# Side-chain swaps in a minibinder against L-dopachrome isomerase

The target was L-dopachrome isomerase from Agaricomycetidae; the sequence used may represent a single domain.

Target sequence: MPLITLSTNVQLGVVETKSFVLDFSKFCSETIGKPEAEFSVDFTYNPYLTFGGTFEPAIRLNVISLWNTNPSNAEKWSRAFFKFFEAKLGVPINRGHMAFTDPGDAYIGYNGTTVAALVTAK

Starting minibinder, 87 residues: NPEDDKPMTEANLQELLALLKEQMKGFDPEQAEEILEMAREVFKDGKYKVLNRLLRALREGDENGIKSGIFELHVAYNEVMRARAAQ

Backbone model:
């Protein structure tokens, strides 16, 4: 159940944006190793995003993933995501931050309840 | 894991249901029965990948893999029901 939030100051056309987001969704599924059906991807073009105090191309990524967020995976995912953004957006690998978080399944909602309520004993 | 793509046998399904039932001993009984029924319905629809992943996690005692597999079962079941409603 990954929740993905990406913002960038790199502008794409309307059609290019939809294509990029769908490509990114499949890439997220492949990289994190979970079925795409459990992903949500929230993309924002933000012309006011800075990194290092400048408006040069940059990204900001937040990844919430339950049960498989650990230091080893975070490092592997970070490498894959930066490579993807460099190839697709032209953002240098040193112009952005990524956060990888597992907030616990009691604090993620799905299907009208929490994930914990669906997968653990009461 | 390429083994997850293999068709699940009926014997594998019965093993899955038995292991899953044992895993859910502390669950609310009604909810546990719903999860078992979801597994049967997903199997009937031929969605073996999620079932094989869950079975492997149960066999290995992979606690996080079991939680992930049960969650993925809910998602797969919801997709099956949506697809049936559209027919």
């Amino acid at each position: 159940m990954p929740l993905i939030t990406l913002s960038t100051n790199v502008q794409l056309g309307v059609v290019e944006t939809k294509s990029f987001v769908l490509d990114f969704s499949k890439f997220c599924s492949e990289t994190i190793g979970k079925p795409e059906a459990e992903f949500s991807v929230d993309f924002t073009y933000n012309p006011y995003l800075t990194f290092g105090g400048t408006f040069e191309p940059a990204i900001r990524l937040n990844v919430i993933s339950l049960w498989n967020t650990n230091p080893s995976n975070a490092e592997k995912w970070s490498r894959a995501f930066f490579k993807f953004f460099e190839a697709k957006l032209g953002v240098p690998i040193n112009r952005g931050h990524m956060a990888f978080t597992d907030p616990g399944d009691a604090y993620i909602g799905y299907n009208g309840t929490t994930v914990a309520a669906l997968v653990t004993a009461k | 894991n390429p083994e997850d793509d293999k068709p699940m046998t009926e014997a594998n399904l019965q093993e899955l249901l038995a292991l899953l039932k044992e895993q859910m001993k502390g669950f609310d009984p009604e909810q546990a029965e719903e999860i078992l029924e979801m597994a049967r319905e997903v199997f009937k629809d031929g969605k073996y990948k999620v079932l094989n992943r869950l079975l492997r996690a149960l066999r290995e005692g992979d606690e996080n893999g079991i939680k992930s597999g049960i969650f993925e079962l809910h998602v797969a079941y919801n997709e099956v029901m949506r697809a049936r409603a559209a027919q």

The site on the target comprised a patch around Met1, Glu38, Trp67 and Tyr110, together with the C-terminal stretch from Val115 to Lys122. The binder met it with helix 4, the loop after helix 1 and the start of helix 2. All structures and binding effects were computed rather than measured. Each round made one swap in the template, the best design up to that point.

## Helix 4 and the loop after helix 1

Round 1 made E79R in helix 4, where binder Glu79 grazed target Ala37. Predicted affinity was about unchanged, and the swap was dropped. Arginine rested more fully against Ala37, apparently too small a gain to matter.

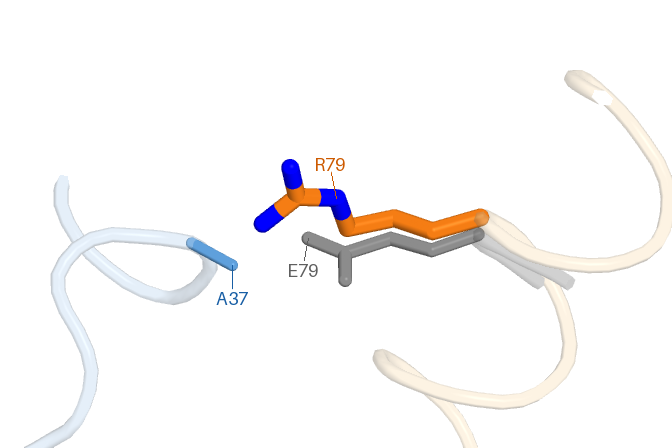
E79R beside target Ala37, with the old side chain in gray, the new one in orange and target residues in blue. In every panel, a dashed line is a polar contact in that particular model; a bond that most other predictions lack is treated as absent in the text.

Round 2 tried F27W in the loop, where binder Phe27 lay against target Val119, Thr120 and Ala121. The variant was a better predicted binder and became the template. Trp27 kept the same partners, while binder Gln31 gained backbone hydrogen bonds with target Thr120 and Lys122 and packed against the latter. The larger ring may have seated the target's tail more favorably.

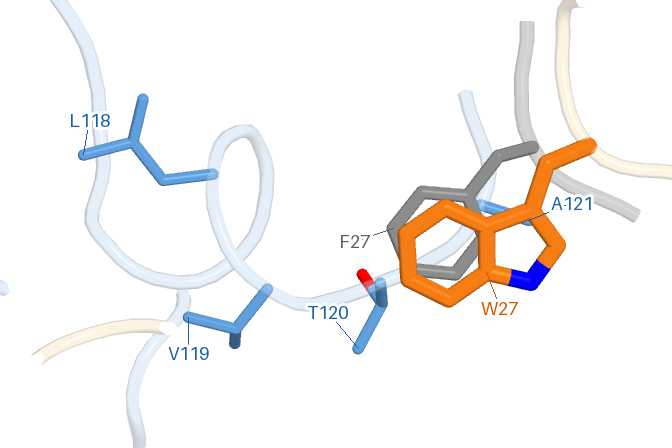
F27W with target Leu118, Val119, Thr120 and Ala121.

In round 3, R82A shortened binder Arg82, a helix 4 residue with no lasting target contact. The calculation was indifferent, and the template stood. Alanine found no partner either, consistent with a position outside the interface.

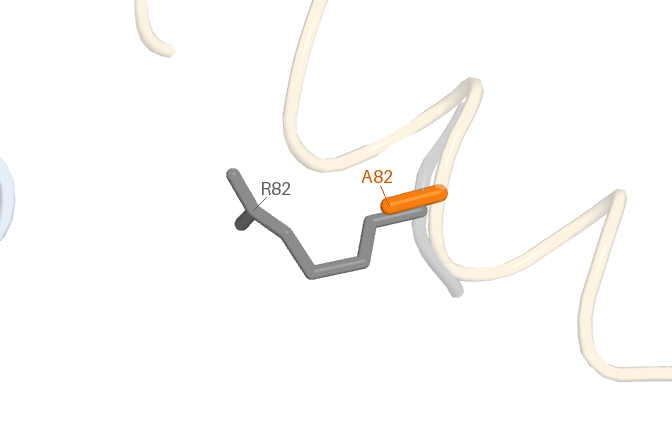
R82A, with no target residue near enough to draw.

Round 4 introduced F71W in helix 4, where binder Phe71 nestled among target Met1, Glu38, Trp67, Tyr110 and Val115. Predicted affinity fell steeply, so phenylalanine stayed. Trp71 reached target Leu118 and hydrogen-bonded to Glu38, but binder Val75 lost its contact with target Tyr110, and binder Asn78 a hydrogen bond to target Asn111. The bulkier ring probably disturbed the seating of the next helical turns.

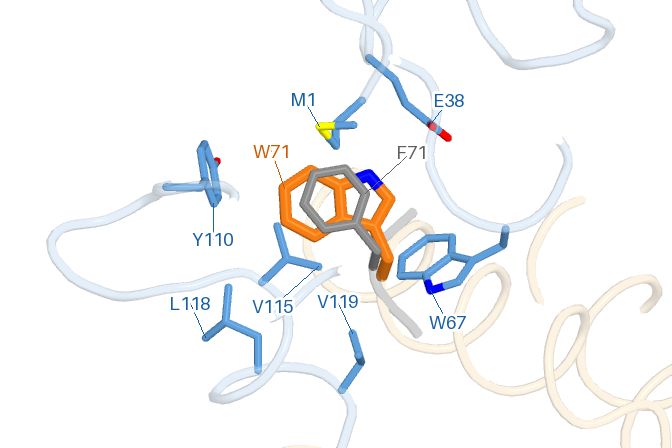
F71W among target Met1, Glu38, Trp67, Tyr110, Val115 and Leu118.

## Along the target's C-terminal tail

Round 5 made Q31F in helix 2, where binder Gln31 hydrogen-bonded to the target backbone at Ala117, Thr120 and Lys122. The variant was neither a better nor a poorer predicted binder and was set aside. Phe31 packed against target Leu118 and Lys122, and binder His74 gained a hydrogen bond to the Leu118 backbone. These contacts plausibly offset the loss of the amide's bonds.

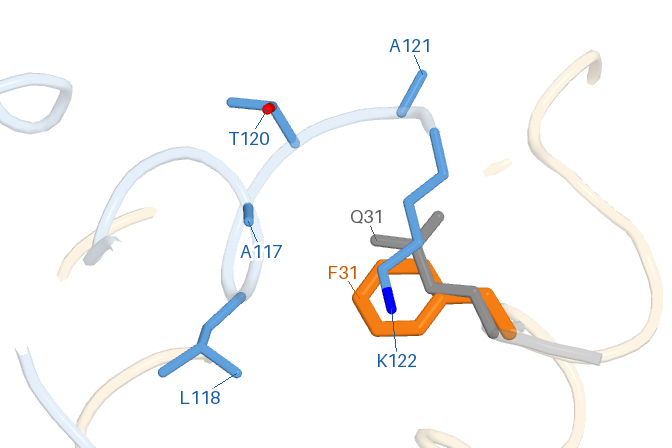
Q31F with target Ala117, Leu118, Thr120, Ala121 and Lys122.

Round 6 tested D28P in the loop, where binder Asp28 only brushed target Lys122. The calculation favored the swap, and it joined F27W in the template. Pro28 made only light contact with target Ala121 and Lys122, and binder Glu72 ceased to pack against target Glu38. The contacts did not clearly explain the gain; proline may have stiffened the loop in a useful shape.

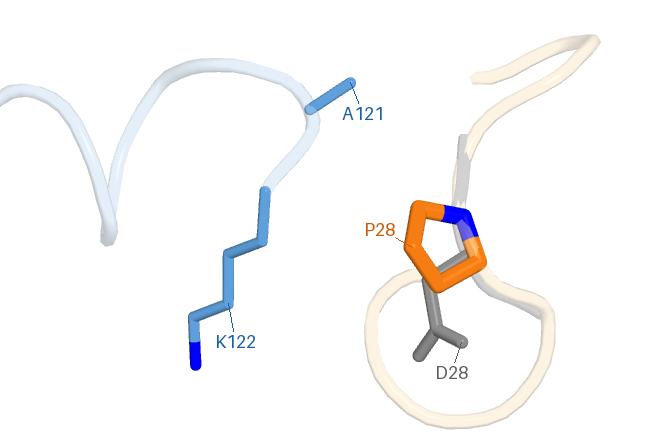
D28P near target Ala121 and Lys122.

## Helix 4 across Trp67 and Ala37 of the target

In round 7, K67I replaced binder Lys67, which lay along target Trp67 and Val119 and formed a salt bridge with Asp105. The swap was expected to hurt badly and was rejected. The variant could not be placed reliably on the target. Isoleucine has neither lysine's reach nor its charge, and both probably mattered here.

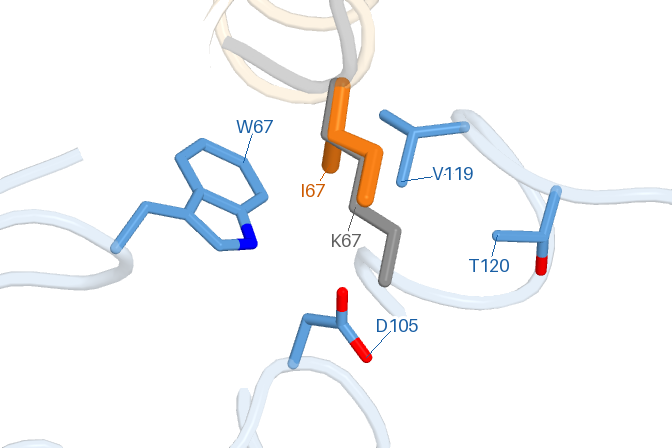
K67I laid onto the template's pose, with target Trp67, Asp105, Val119 and Thr120.

Round 8 tried F71E, exchanging the binder ring that touched target Met1, Glu38, Trp67, Tyr110 and Val115. The result was a far poorer predicted binder and was discarded. No dependable binding mode emerged. A carboxylate would presumably be costly to bury in this largely nonpolar pocket, especially beside Glu38.

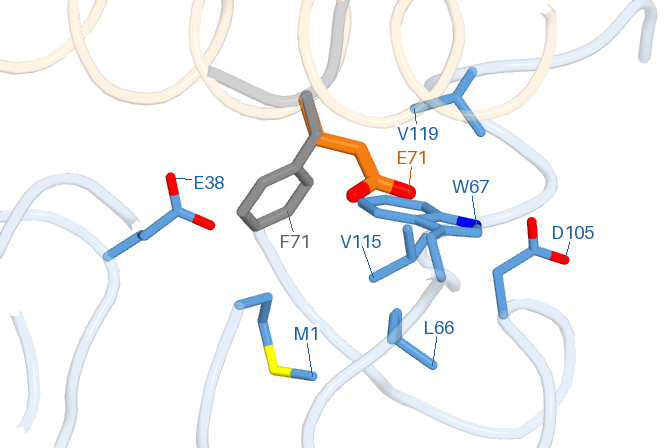
F71E laid onto the template's pose, with target residues including Met1, Glu38, Trp67 and Val115.

Round 9 made F71S at the same binder phenylalanine, in the same pocket. The calculation strongly disfavored it, and the template stood. The complex again had no trustworthy arrangement, and serine likely left the pocket unfilled. Taken with the tryptophan and glutamate variants, this suggested a need for a nonpolar group of about phenylalanine's size.

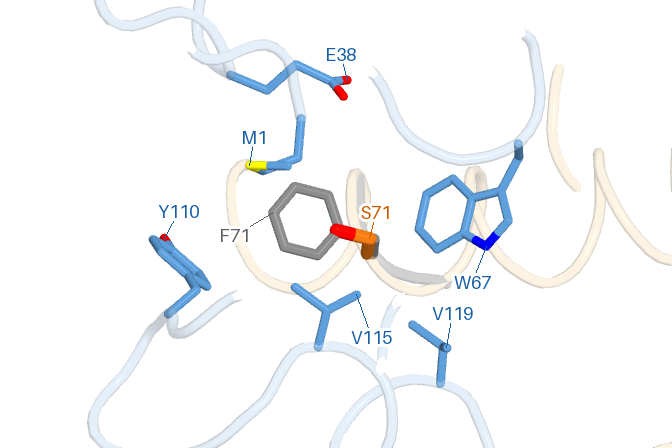
F71S laid onto the template's pose, with target Met1, Glu38, Trp67, Tyr110, Val115 and Val119.

With E79L, round 10 revisited binder Glu79 and its glancing contact with target Ala37. Predicted affinity held level, and glutamate was retained. Leucine also only skimmed Ala37. Acidic, basic and nonpolar residues had thus fared alike, as might be expected at an exposed rim.

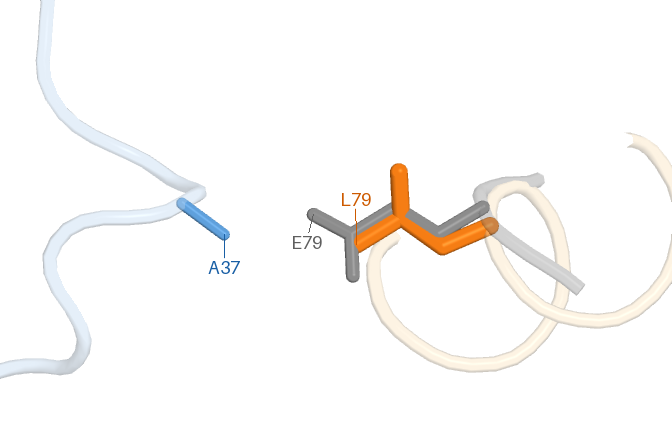
E79L beside target Ala37.

## In and beside the binder's loop

Round 11 introduced P28W, where binder Pro28 lightly touched target Ala121 and Lys122. Predicted affinity fell, so proline stayed. Trp28 packed against Lys122 and hydrogen-bonded to its backbone, and binder Arg53 gained a bond to the backbone of target Gly33. However, binder Gln31 lost its bond to target Ala117, and binder Glu72 again pressed against target Glu38. Those changes, or a looser loop, may have outweighed the added contacts.

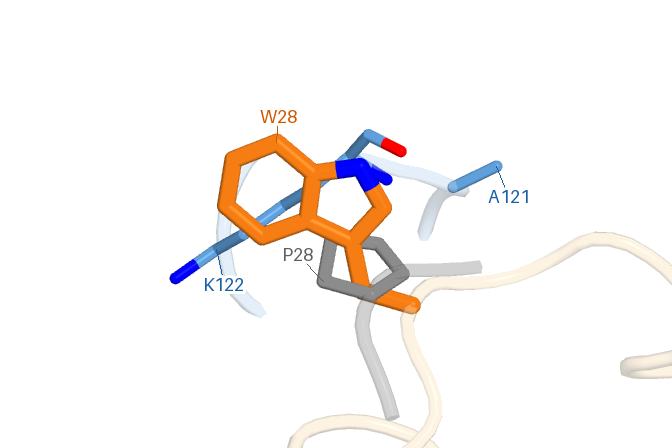
P28W near target Ala121 and Lys122.

Round 12 tested M24L in helix 1, where binder Met24 had no persistent partner on the target. The swap was expected neither to help nor to hurt and was not kept. Leu24 also stayed clear of the target. Binder Arg53 picked up contacts with target Gly33 and Pro35, evidently of little value.

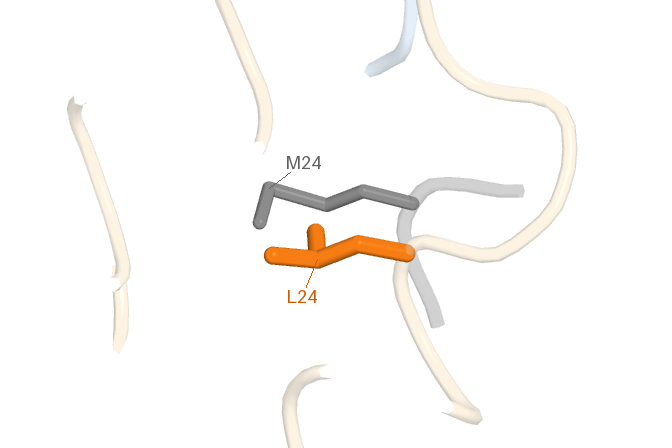
M24L, with no target residue close enough to show.

## The flanks of the site and the binder's other surfaces

Round 13 made E72S in helix 4, where binder Glu72 rested on target Pro35, close to the like charge of target Glu38. Predicted affinity rose, and the swap entered the template alongside F27W/D28P. Ser72 hydrogen-bonded to Glu38, and binder Val75 now packed against that residue too. Trading repulsion for a hydrogen bond probably more than repaid the lost Pro35 contact.

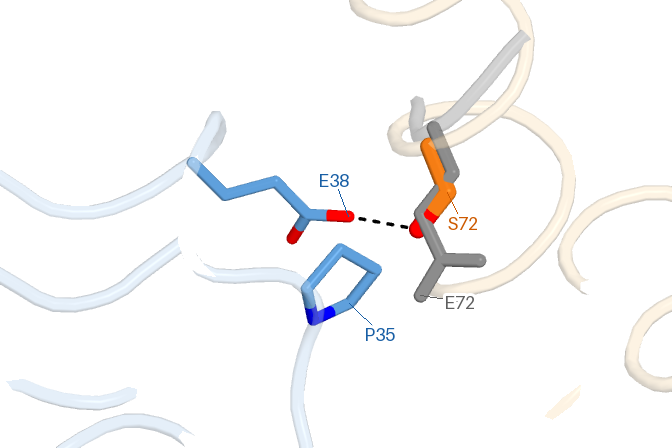
E72S with target Pro35 and Glu38.

In round 14, W27P replaced the binder ring that covered target Val119, Thr120 and Ala121. This gave a much poorer predicted binder, and tryptophan was kept. Pro27 touched only target Lys122, while binder Gln31 lost its packing and hydrogen bond there. Unlike its neighbor at 28, this position seemed to need a broad aromatic face.

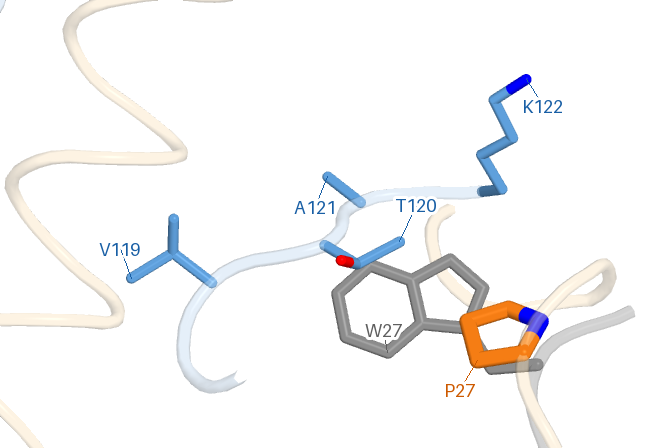
W27P with target Val119, Thr120, Ala121 and Lys122.

Round 15 tried R53S in helix 3, where binder Arg53 just reached target Gly33 and Pro35. The calculation showed no real preference, leaving the template as it was. Serine made no stable contact, suggesting that the arginine had contributed little.

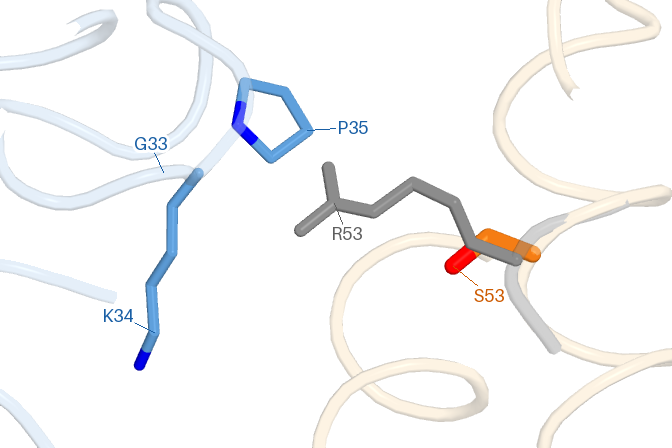
R53S near target Gly33, Lys34 and Pro35.

Round 16 applied Q31I to binder Gln31, which bonded to the backbone of target Ala117, Thr120 and Lys122. The swap was disfavored by the calculation and dropped. Ile31 held no lasting contact with the target. Like phenylalanine, it gave up the hydrogen bonds, but it apparently lacked the reach to compensate by packing.

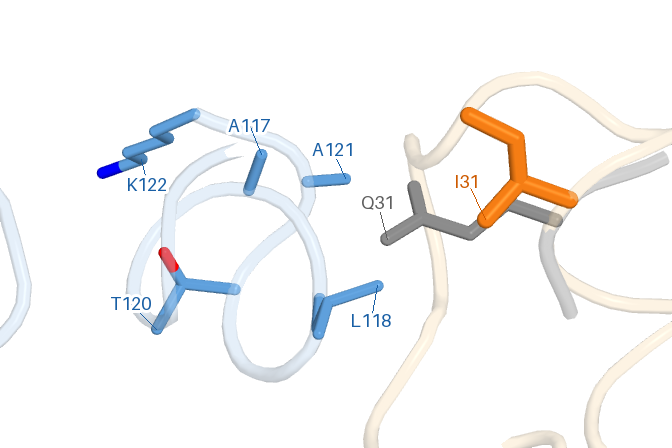
Q31I with target Ala117, Leu118, Thr120, Ala121 and Lys122.

Round 17 introduced A11E in helix 1, where binder Ala11 did not engage the target. Predicted affinity scarcely moved, and alanine remained. Glu11 had no target partner either, so its charge was probably too remote to matter.

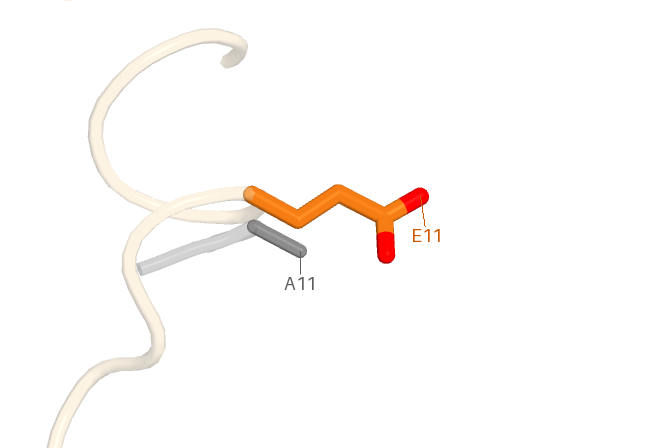
A11E, with no target residue within drawing distance.

Round 18 tested R53N at binder Arg53, on the fringe of target Gly33 and Pro35. The variant was a comparable predicted binder and was not adopted. Asparagine, like serine, lost the faint contacts, which again appeared dispensable.

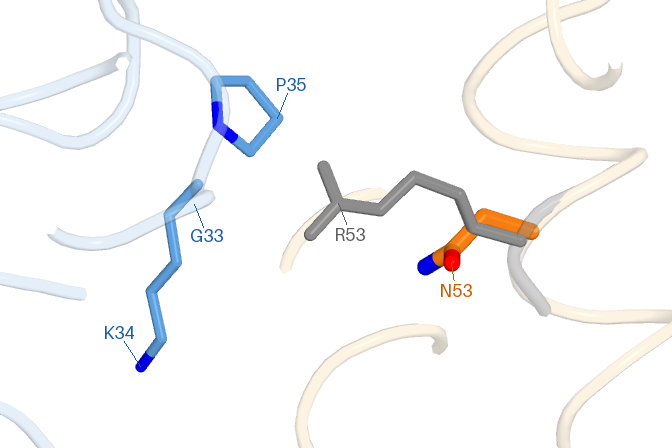
R53N near target Gly33, Lys34 and Pro35.

## The interface as a whole

The best design carried F27W/D28P/E72S. It was a far better predicted binder than the start, and its interface was modelled with confidence.

Final sequence: NPEDDKPMTEANLQELLALLKEQMKGWPPEQAEEILEMAREVFKDGKYKVLNRLLRALREGDENGIKSGIFSLHVAYNEVMRARAAQ

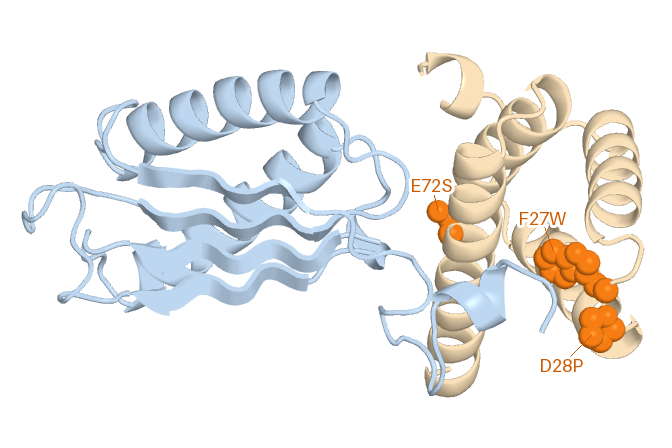
The final complex, with the target in pale blue, the binder in pale orange and side chains that differ from the start as orange spheres.

The predictions favored a binder anchored by helix 4, with phenylalanine at 71 in the pocket lined by target Met1, Trp67, Tyr110 and Val115, and lysine at 67 paired with target Asp105. At binder position 72, a small neutral hydrogen-bond donor suited target Glu38. Binder Asn64, Ser68, Ile70, His74, Val75 and Asn78 completed this face but were not varied.

Against the target's tail, the predictions favored a large aromatic at binder position 27, proline at 28, and at 31 either glutamine to bond with the backbone or phenylalanine to pack. Binder positions 11, 24, 53, 79 and 82 tolerated the swaps tried. The calculation argued against a larger, charged or small polar residue at 71, isoleucine at 67 or 31, proline at 27, tryptophan at 28, and an acidic side chain facing target Glu38.